Student: The target is a rhodanese domain-containing protein from Streptomyces: MWRRGAGPPDDDWMGKRETPEEAVRRLGREAFGFLREAGFAGPHDIDGGFEYAGQGLRITIYYYFWKKEAEVVADVRVLDDSGLKVYAGIAQLYAECGFGAVNHLPGSADSARLADLRVRAFAAALGALLPFLLAPDRTALVRRASARP

The starting minibinder is: MTPEEKERTASAAEDLAEQVADLLEALGAKMAEVGDPEEAEAITRWAIKKVGHGLFHFKNDVRQ

The predicted pose of the binder on its target:
């Protein structure tokens, strides 16, 4: 099992502090509610975070803690009747659409505060990407983005 | 497949992923002997993350 929710405690511990995974889950409806207005179902709990589903897409945001990586991961997957076709990170999609560089959307987060910032940035980027992800040629877009480092 | 069998298979896949990561690290070390060490590390980290992220999606889909 990939390790989830074990990231370092947030800043000041003068009481129970939110973990990075808890921050990701808290933001699922708060930051991504615009997806429900666009016809997606969610948020659905998954290991480490949440997922929205609709229109042949799965949008997954989770906290990843494995092999020295402590990060928020945000992916878009294109599915059809035969199953998963392709997927790409939101940062790579953002760059492929010309909105900015991949490193404008870092995932690294060793605290709930940074995880909160990362999730909010991914939500804003997804808002800009959504028209492209709902377009007829979105599979080609996601495939091109999937090839980006 | 029963839930128990699915979980055993997922656990076995995690064990294999650990071995694949070890091999990728060894490959990265060889690349660093003949090329730019920073580039070798970046490629290796990228490859290991692809393994981890891919398995994460597979396991979560199976459990849904």
């Amino acid at each position: 099992m990939w390790r989830r929710g074990a990231g370092p405690p947030d800043d000041d511990w003068m009481g129970k502090r939110e973990t990075p995974e808890e921050a990701v889950r808290r933001l699922g409806r708060e930051a991504f509610g615009f997806l429900r207005e666009a016809g997606f179902a969610g948020p659905h709990d998954i290991d480490g975070g949440f997922e929205y589903a609709g229109q042949g897409l799965r949008i997954t945001i989770y906290y990843y803690f494995w092999k020295k990586e402590a990060e928020v991961v945000a992916d878009v997957r294109v599915l059809d009747d035969s199953g998963l076709k392709v997927y790409a990170g939101i940062a790579q999609l953002y760059a492929e659409c010309g909105f900015g560089a991949v490193n404008h959307l870092p995932g690294s987060a060793d605290s709930a505060r940074l995880a909160d910032l990362r999730v909010r940035a991914f939500a804003a980027a997804l808002g800009a990407l959504l028209p492209f992800l709902l377009a007829p040629d979105r599979t080609a877009l996601v495939r091109r983005a999937s090839a980006r480092p | 497949m029963t839930p128990e069998e699915k979980e055993r298979t997922a656990s076995a896949a995690e064990d294999l992923a650990e071995q694949v990561a070890d091999l990728l690290e060894a490959l990265g070390a060889k690349m660093a002997e003949v090329g730019d060490p920073e580039e070798a590390e970046a490629i290796t980290r990228w490859a290991i993350k692809k393994v981890g992220h891919g398995l994460f999606h597979f396991k979560n889909d199976v459990r849904q």

Where do they meet?

Tutor: All structures and outcomes here are computed, not measured, so real binding may differ. The binder's second helix lies across target strands bearing Y62, Y64, D75 and R77, while its first helix meets target W66 and K67.

Student: Round one is F56H, in the second helix, where the phenylalanine touches target W2, I46, D47 and Y62. Would you call the result a stronger or weaker binder?

Tutor: Stronger, as predicted, so it is kept. Histidine stays against Y62 and hydrogen-bonds to the D47 backbone, which may suit this partly polar spot.

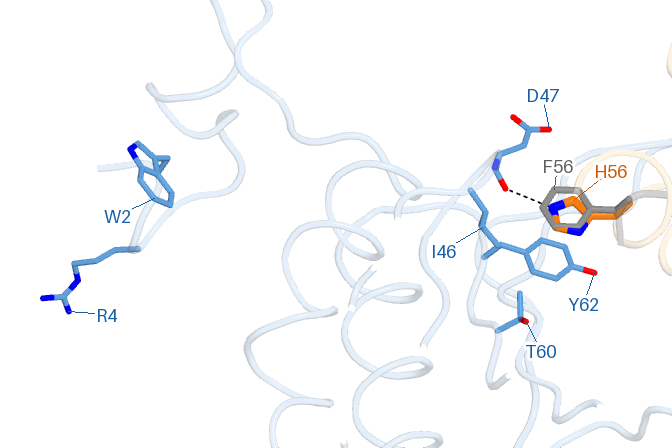
F56H near target I46, D47 and Y62, with the old side chain gray, the new one orange and target residues blue. The close-ups each come from a single predicted structure, whose polar contacts are dashed; a bond that most other predictions lack is treated as absent in the text.

Student: Binder D22 grazes target K67, while H57 touches target T60, R77 and Y87 and hydrogen-bonds to D75. Is D22R with H57E enhancing, neutral or detrimental against the running best?

Tutor: Detrimental to predicted affinity. Binder R22 finds no lasting partner. E57 pairs with target R77 but sits near D75, so repulsion may contribute, though neither substitution is isolated.

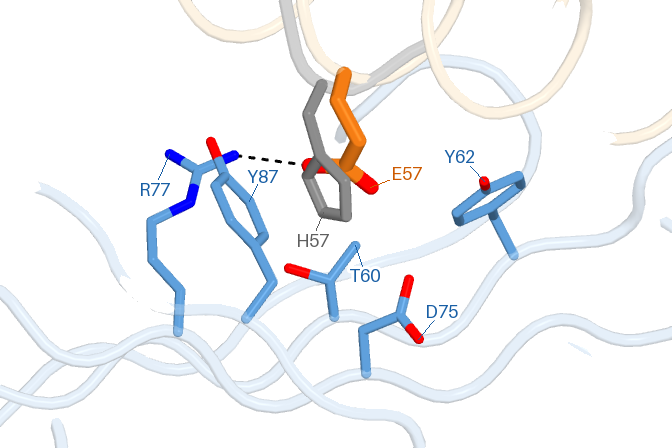
H57E among target D75, R77 and Y87.

Student: Binder D61, near the second helix's end, forms salt bridges with target R77 and K85. Is D61T harmful or helpful?

Tutor: Harmful, the prediction suggests. Threonine holds neither partner, probably because it lacks the negative charge.

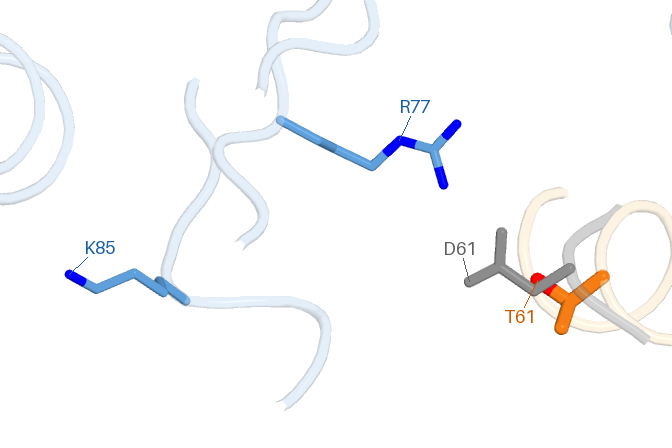
D61T beside target R77 and K85.

Student: Binder R45, on the second helix, pairs with target E69. How does binding shift, if at all, with R45E?

Tutor: It is predicted to shift downward. The binder's G52 backbone gains a hydrogen bond to target Y64, but that apparently cannot replace the lost salt bridge.

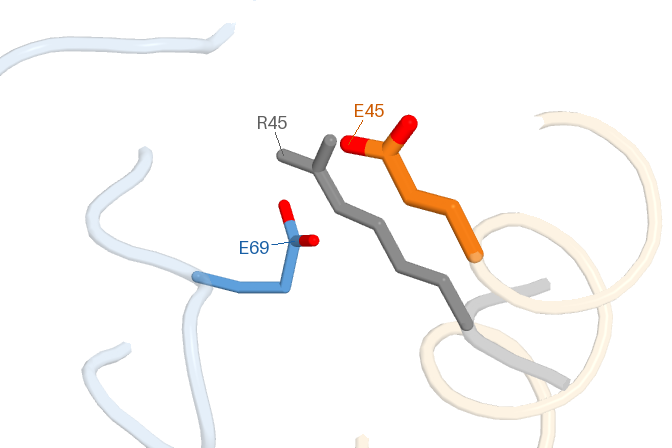
R45E beside target E69.

Student: Binder E18 hydrogen-bonds to target W66 and pairs with K67, while W46 just brushes target P149. Would E18M with W46L bind more strongly or weakly?

Tutor: Far more weakly, by prediction. The binder can no longer be placed reliably, so there are no new contacts to interpret, and either substitution could be responsible.

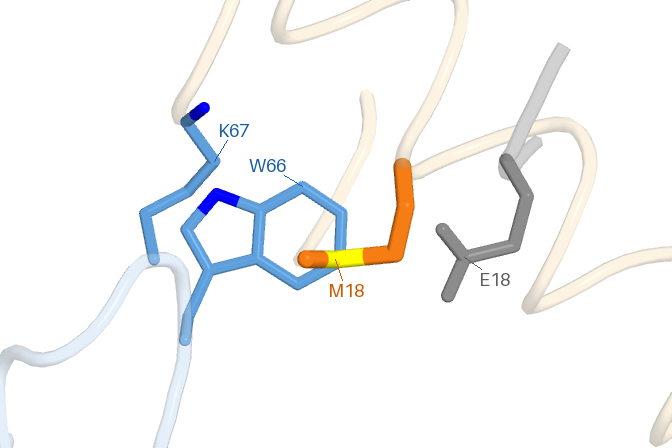
E18M near target W66 and K67.

Student: Binder Q19 and A26, on the first helix, have no lasting target contacts. How would you classify Q19N with A26V?

Tutor: As enhancing predicted affinity, and both are carried forward. Neither new residue holds the target, but binder W46 now lies against target A147 and R148 and hydrogen-bonds to the R148 backbone. The effect looks indirect and cannot be assigned to either alone.

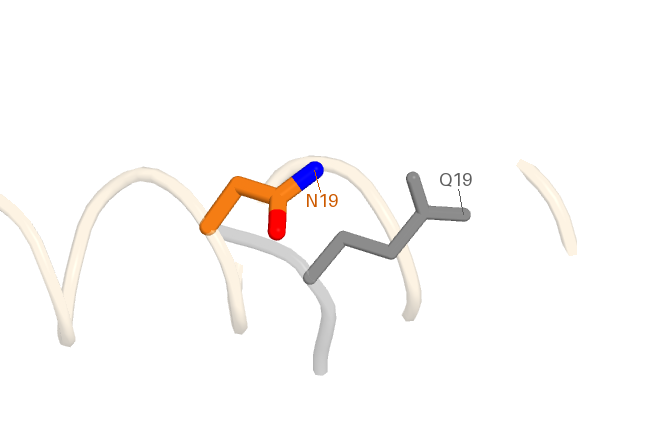
Q19N, with no target residue near enough to draw.

Student: Binder G35 sits in a loop, without a target partner. Is G35S harmful or helpful?

Tutor: Very helpful in the prediction, and it joins the running best. Serine has no partner either, but the first helix changes its contacts: binder A17 and E18 leave target W66, E18 meets target L84, and binder D15 and N19 hydrogen-bond to the target's K85 backbone. Serine is less flexible than glycine, so the loop may favor a different seating.

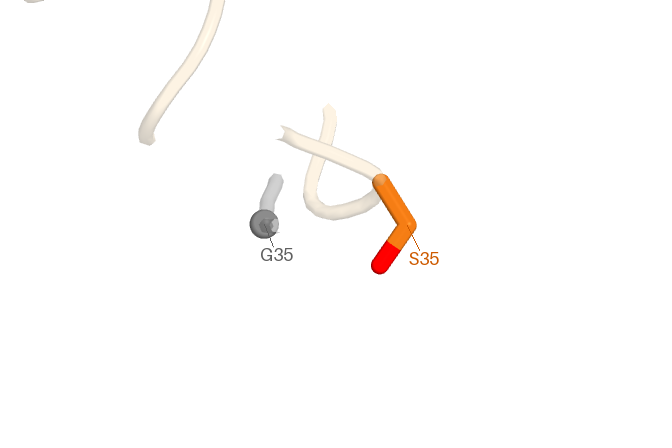
G35S, with the old binder laid onto the new pose and no target residue near enough to draw.

Student: Binder K30 and W46 now hydrogen-bond to the backbones of target A147 and R148 respectively, and both touch P149. How does binding shift with K30M plus W46L?

Tutor: Sharply downward, as modelled. Both keep only P149, and binder K50 loses contacts with target Y87 and S146. Neither new side chain can donate a hydrogen bond, and leucine offers less surface than tryptophan, so both may contribute.

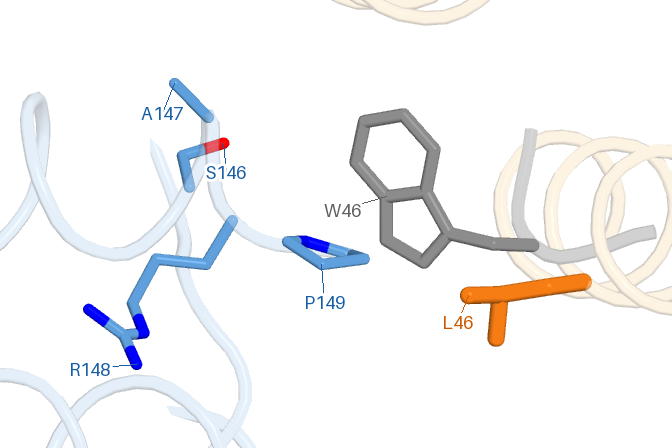
W46L beside target A147, R148 and P149.

Student: Binder K59 has no regular partner, and D61 pairs with target R77. Would K59F with D61Y be stronger or weaker?

Tutor: Weaker, by prediction. Binder F59 stays unengaged, while Y61 rests on target S82 without the salt bridge. As with D61T, the missing charge is a likely cause.

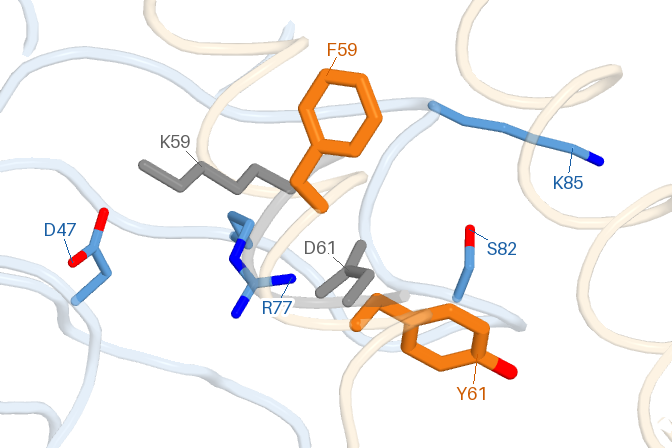
D61Y and K59F with target D47, R77, S82 and K85.

Student: Binder D22 now makes no lasting contact. Is D22S enhancing, neutral or detrimental?

Tutor: Neutral in the prediction, so D22 stays. Serine is equally unengaged, suggesting this pose has little use for the charge.

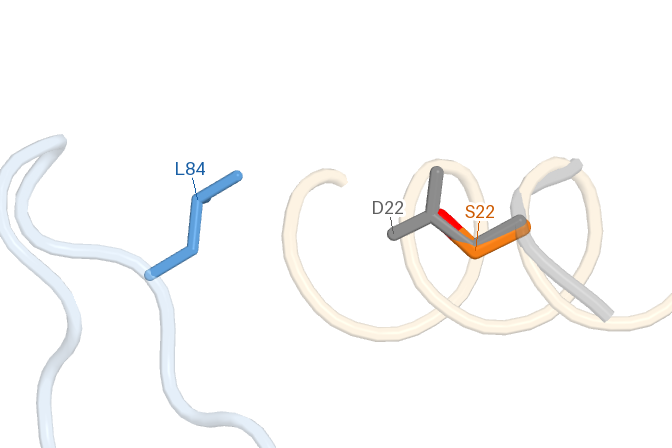
D22S near target L84.

Student: Binder N19 bonds to the target's K85 backbone and touches Y87, while V26 touches target A147. Is N19Q with V26L harmful or helpful?

Tutor: Harmful, as computed. Binder L26 still reaches A147, but Q19 touches K85 without the hydrogen bond, and binder D15 loses its bond there too. The longer amide may fit this strand poorly.

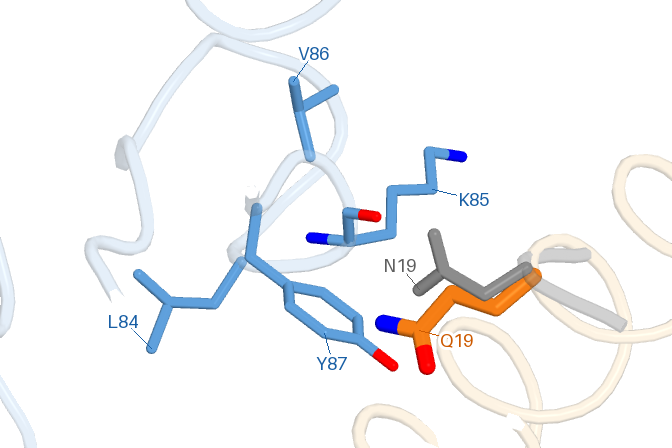
N19Q beside target K85 and Y87.

Student: Binder H57 hydrogen-bonds to target D75, amid T60, R77 and Y87. Does binding shift with H57Q?

Tutor: It is expected to shift downward. Glutamine keeps R77 and Y87 but loses D75 and T60, and binder G54 loses its backbone bond to Y87. Histidine's ring seems to combine shape and hydrogen bonding in a way neither glutamine nor glutamate matches.

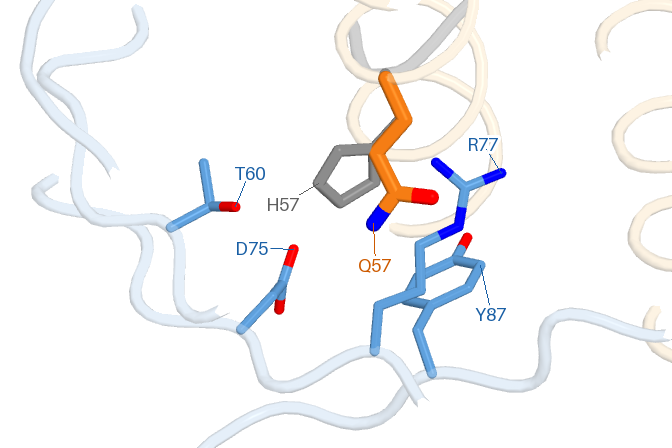
H57Q among target T60, D75, R77 and Y87.

Student: Binder K50 lies against target Y87 and S146, hydrogen-bonding to both. Would K50Y make a stronger or weaker binder?

Tutor: Neither; predicted binding is comparable, and it is not kept. Tyrosine loses the S146 bond but preserves the packing and the backbone-mediated bonds with Y87, which may matter more.

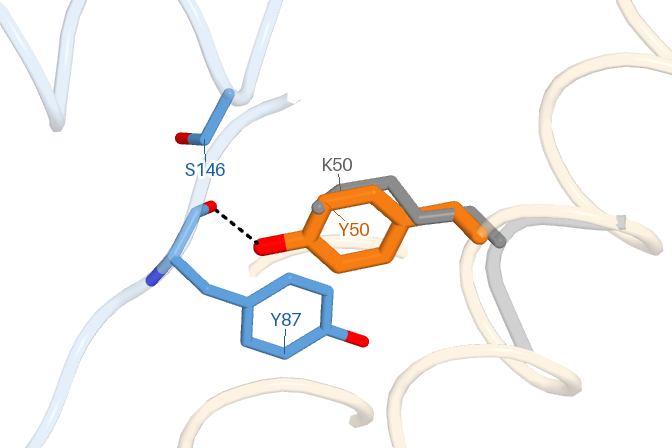
K50Y beside target Y87 and S146.

Student: Binder I48 rests against target W66. How would you classify I48F?

Tutor: As neutral for predicted affinity, so I48 stays. Phenylalanine meets the same tryptophan, as binder K49 now does. Either hydrophobic side chain seems sufficient.

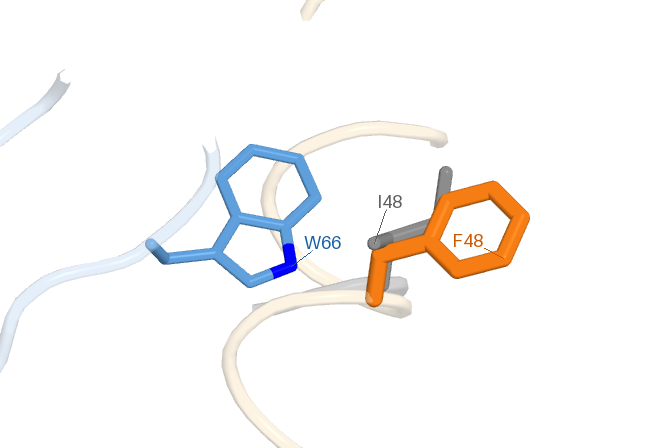
I48F beside target W66.

Student: Binder H56 bonds to the target's D47 backbone and touches Y62 and Y64. Is H56S harmful or helpful?

Tutor: Neither, the prediction suggests, and H56 remains. Serine keeps only Y62, while binder N60 gains contact with target I46. The D47 bond therefore looks dispensable in this pose, and the earlier F56H gain may owe something to a smaller, more polar residue.

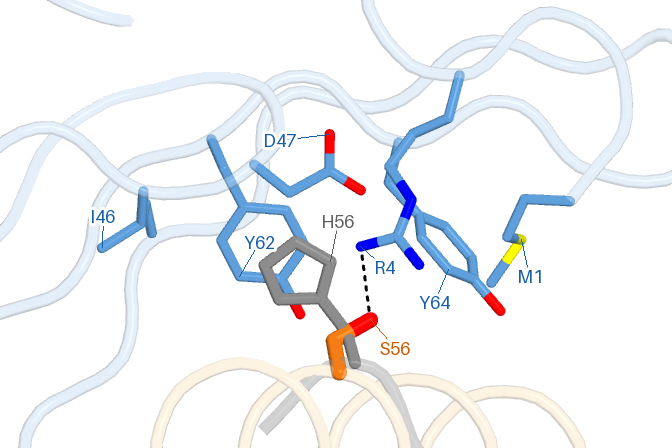
H56S near target I46, D47, Y62 and Y64.

Student: Binder K30 holds target A147 and P149, while H53 touches target Y64 and V73 and hydrogen-bonds to E71. How does binding shift with K30Y plus H53L?

Tutor: Downward, as modelled. Binder Y30 keeps the lysine's contacts, but L53 turns to target Y62, D75 and Y87. Losing the histidine's bond to E71 is a plausible cause, though the pair leaves that unproven.

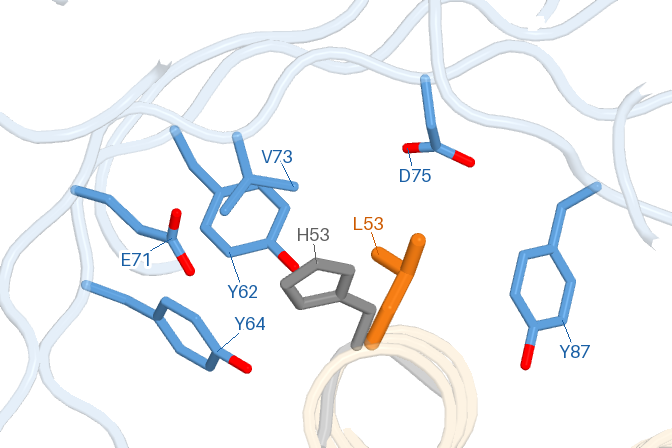
H53L among target Y62, Y64, E71, D75 and Y87.

Student: Binder R45 now only skims target E69, and K50 holds target Y87 and S146. Would R45I with K50R be stronger or weaker?

Tutor: Comparable in predicted strength, so neither is adopted. Binder I45 grazes target W66, and R50 keeps the Y87 bonds while losing the one to S146. The charge at 45 seems less useful than in the earlier pose.

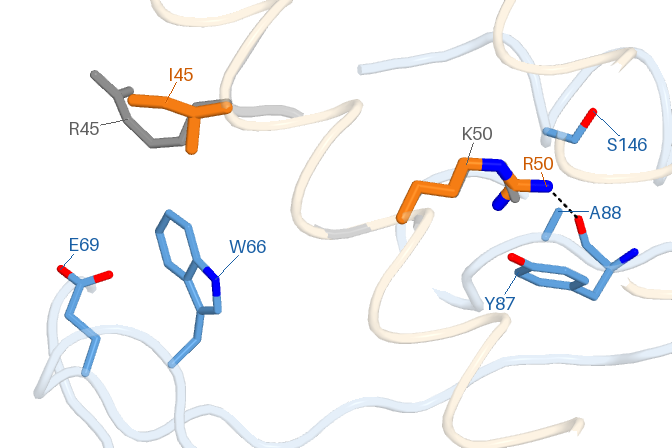
K50R and R45I with target W66, E69, Y87 and S146.

Student: What about N19Q alone, replacing the asparagine that bonds to the target's K85 backbone: enhancing, neutral or detrimental?

Tutor: Detrimental, by prediction, even without V26L. Binder Q19 and D15 both bond to the backbone of target L84 instead of K85, and binder K50 loses its bond to the Y87 backbone. One extra methylene appears to pull the network out of register.

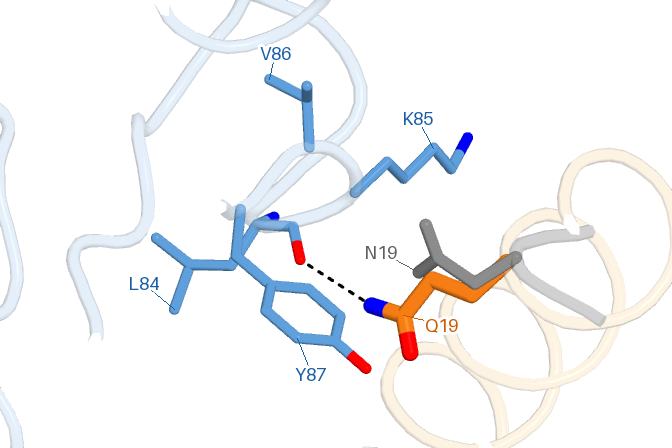
N19Q along target L84, K85, V86 and Y87.

Student: Binder D15 engages target K85 through both its backbone and a salt bridge. Is D15Y harmful or helpful?

Tutor: Very harmful, as computed. Tyrosine lies against target R77 and K85 but makes neither polar interaction, and binder K50 again loses its bond to the Y87 backbone. Aromatic bulk seems a poor replacement for a short acid here.

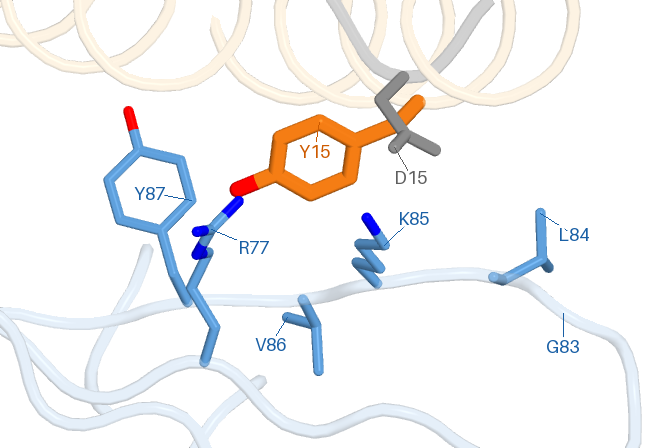
D15Y near target R77, L84 and K85.

Student: Which design comes out best overall?

Tutor: The one carrying F56H, Q19N, A26V and G35S, predicted to bind far better than the start: MTPEEKERTASAAEDLAENVADLLEVLGAKMAEVSDPEEAEAITRWAIKKVGHGLHHFKNDVRQ

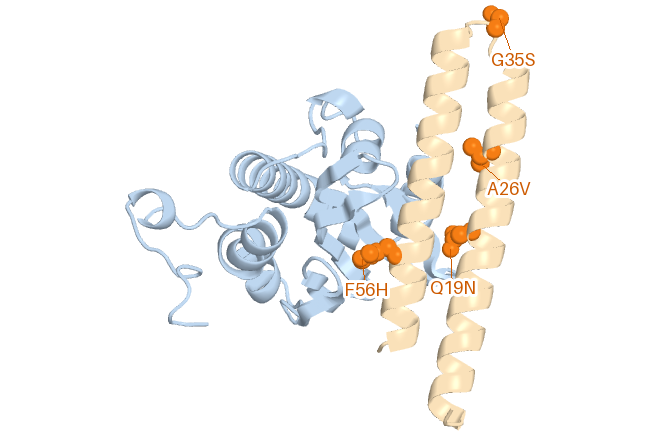
The final complex, with the target pale blue, the binder pale orange and side chains that differ from the start as orange spheres.

Student: So what does this target want from a binder?

Tutor: The predictions favor short polar side chains at binder 15 and 19, aspartate and asparagine, to meet the target's K85 backbone. They favor histidine at 57 facing target D75, an acid at 61 facing target R77, and serine over glycine in the loop at 35. Binder W46 against target A147 to P149, and H53 at target E71, also look valuable, though that evidence comes from paired substitutions, as it does for V26 and K30.

There is more predicted latitude at binder 48 for a hydrophobic residue, at 50 for a long side chain that preserves the bonds with target Y87, and at 56 for histidine or serine. The predictions argue against lengthening binder 19, removing the acids at 15 or 61 and, less certainly, shrinking W46 or putting a negative charge beside target D75.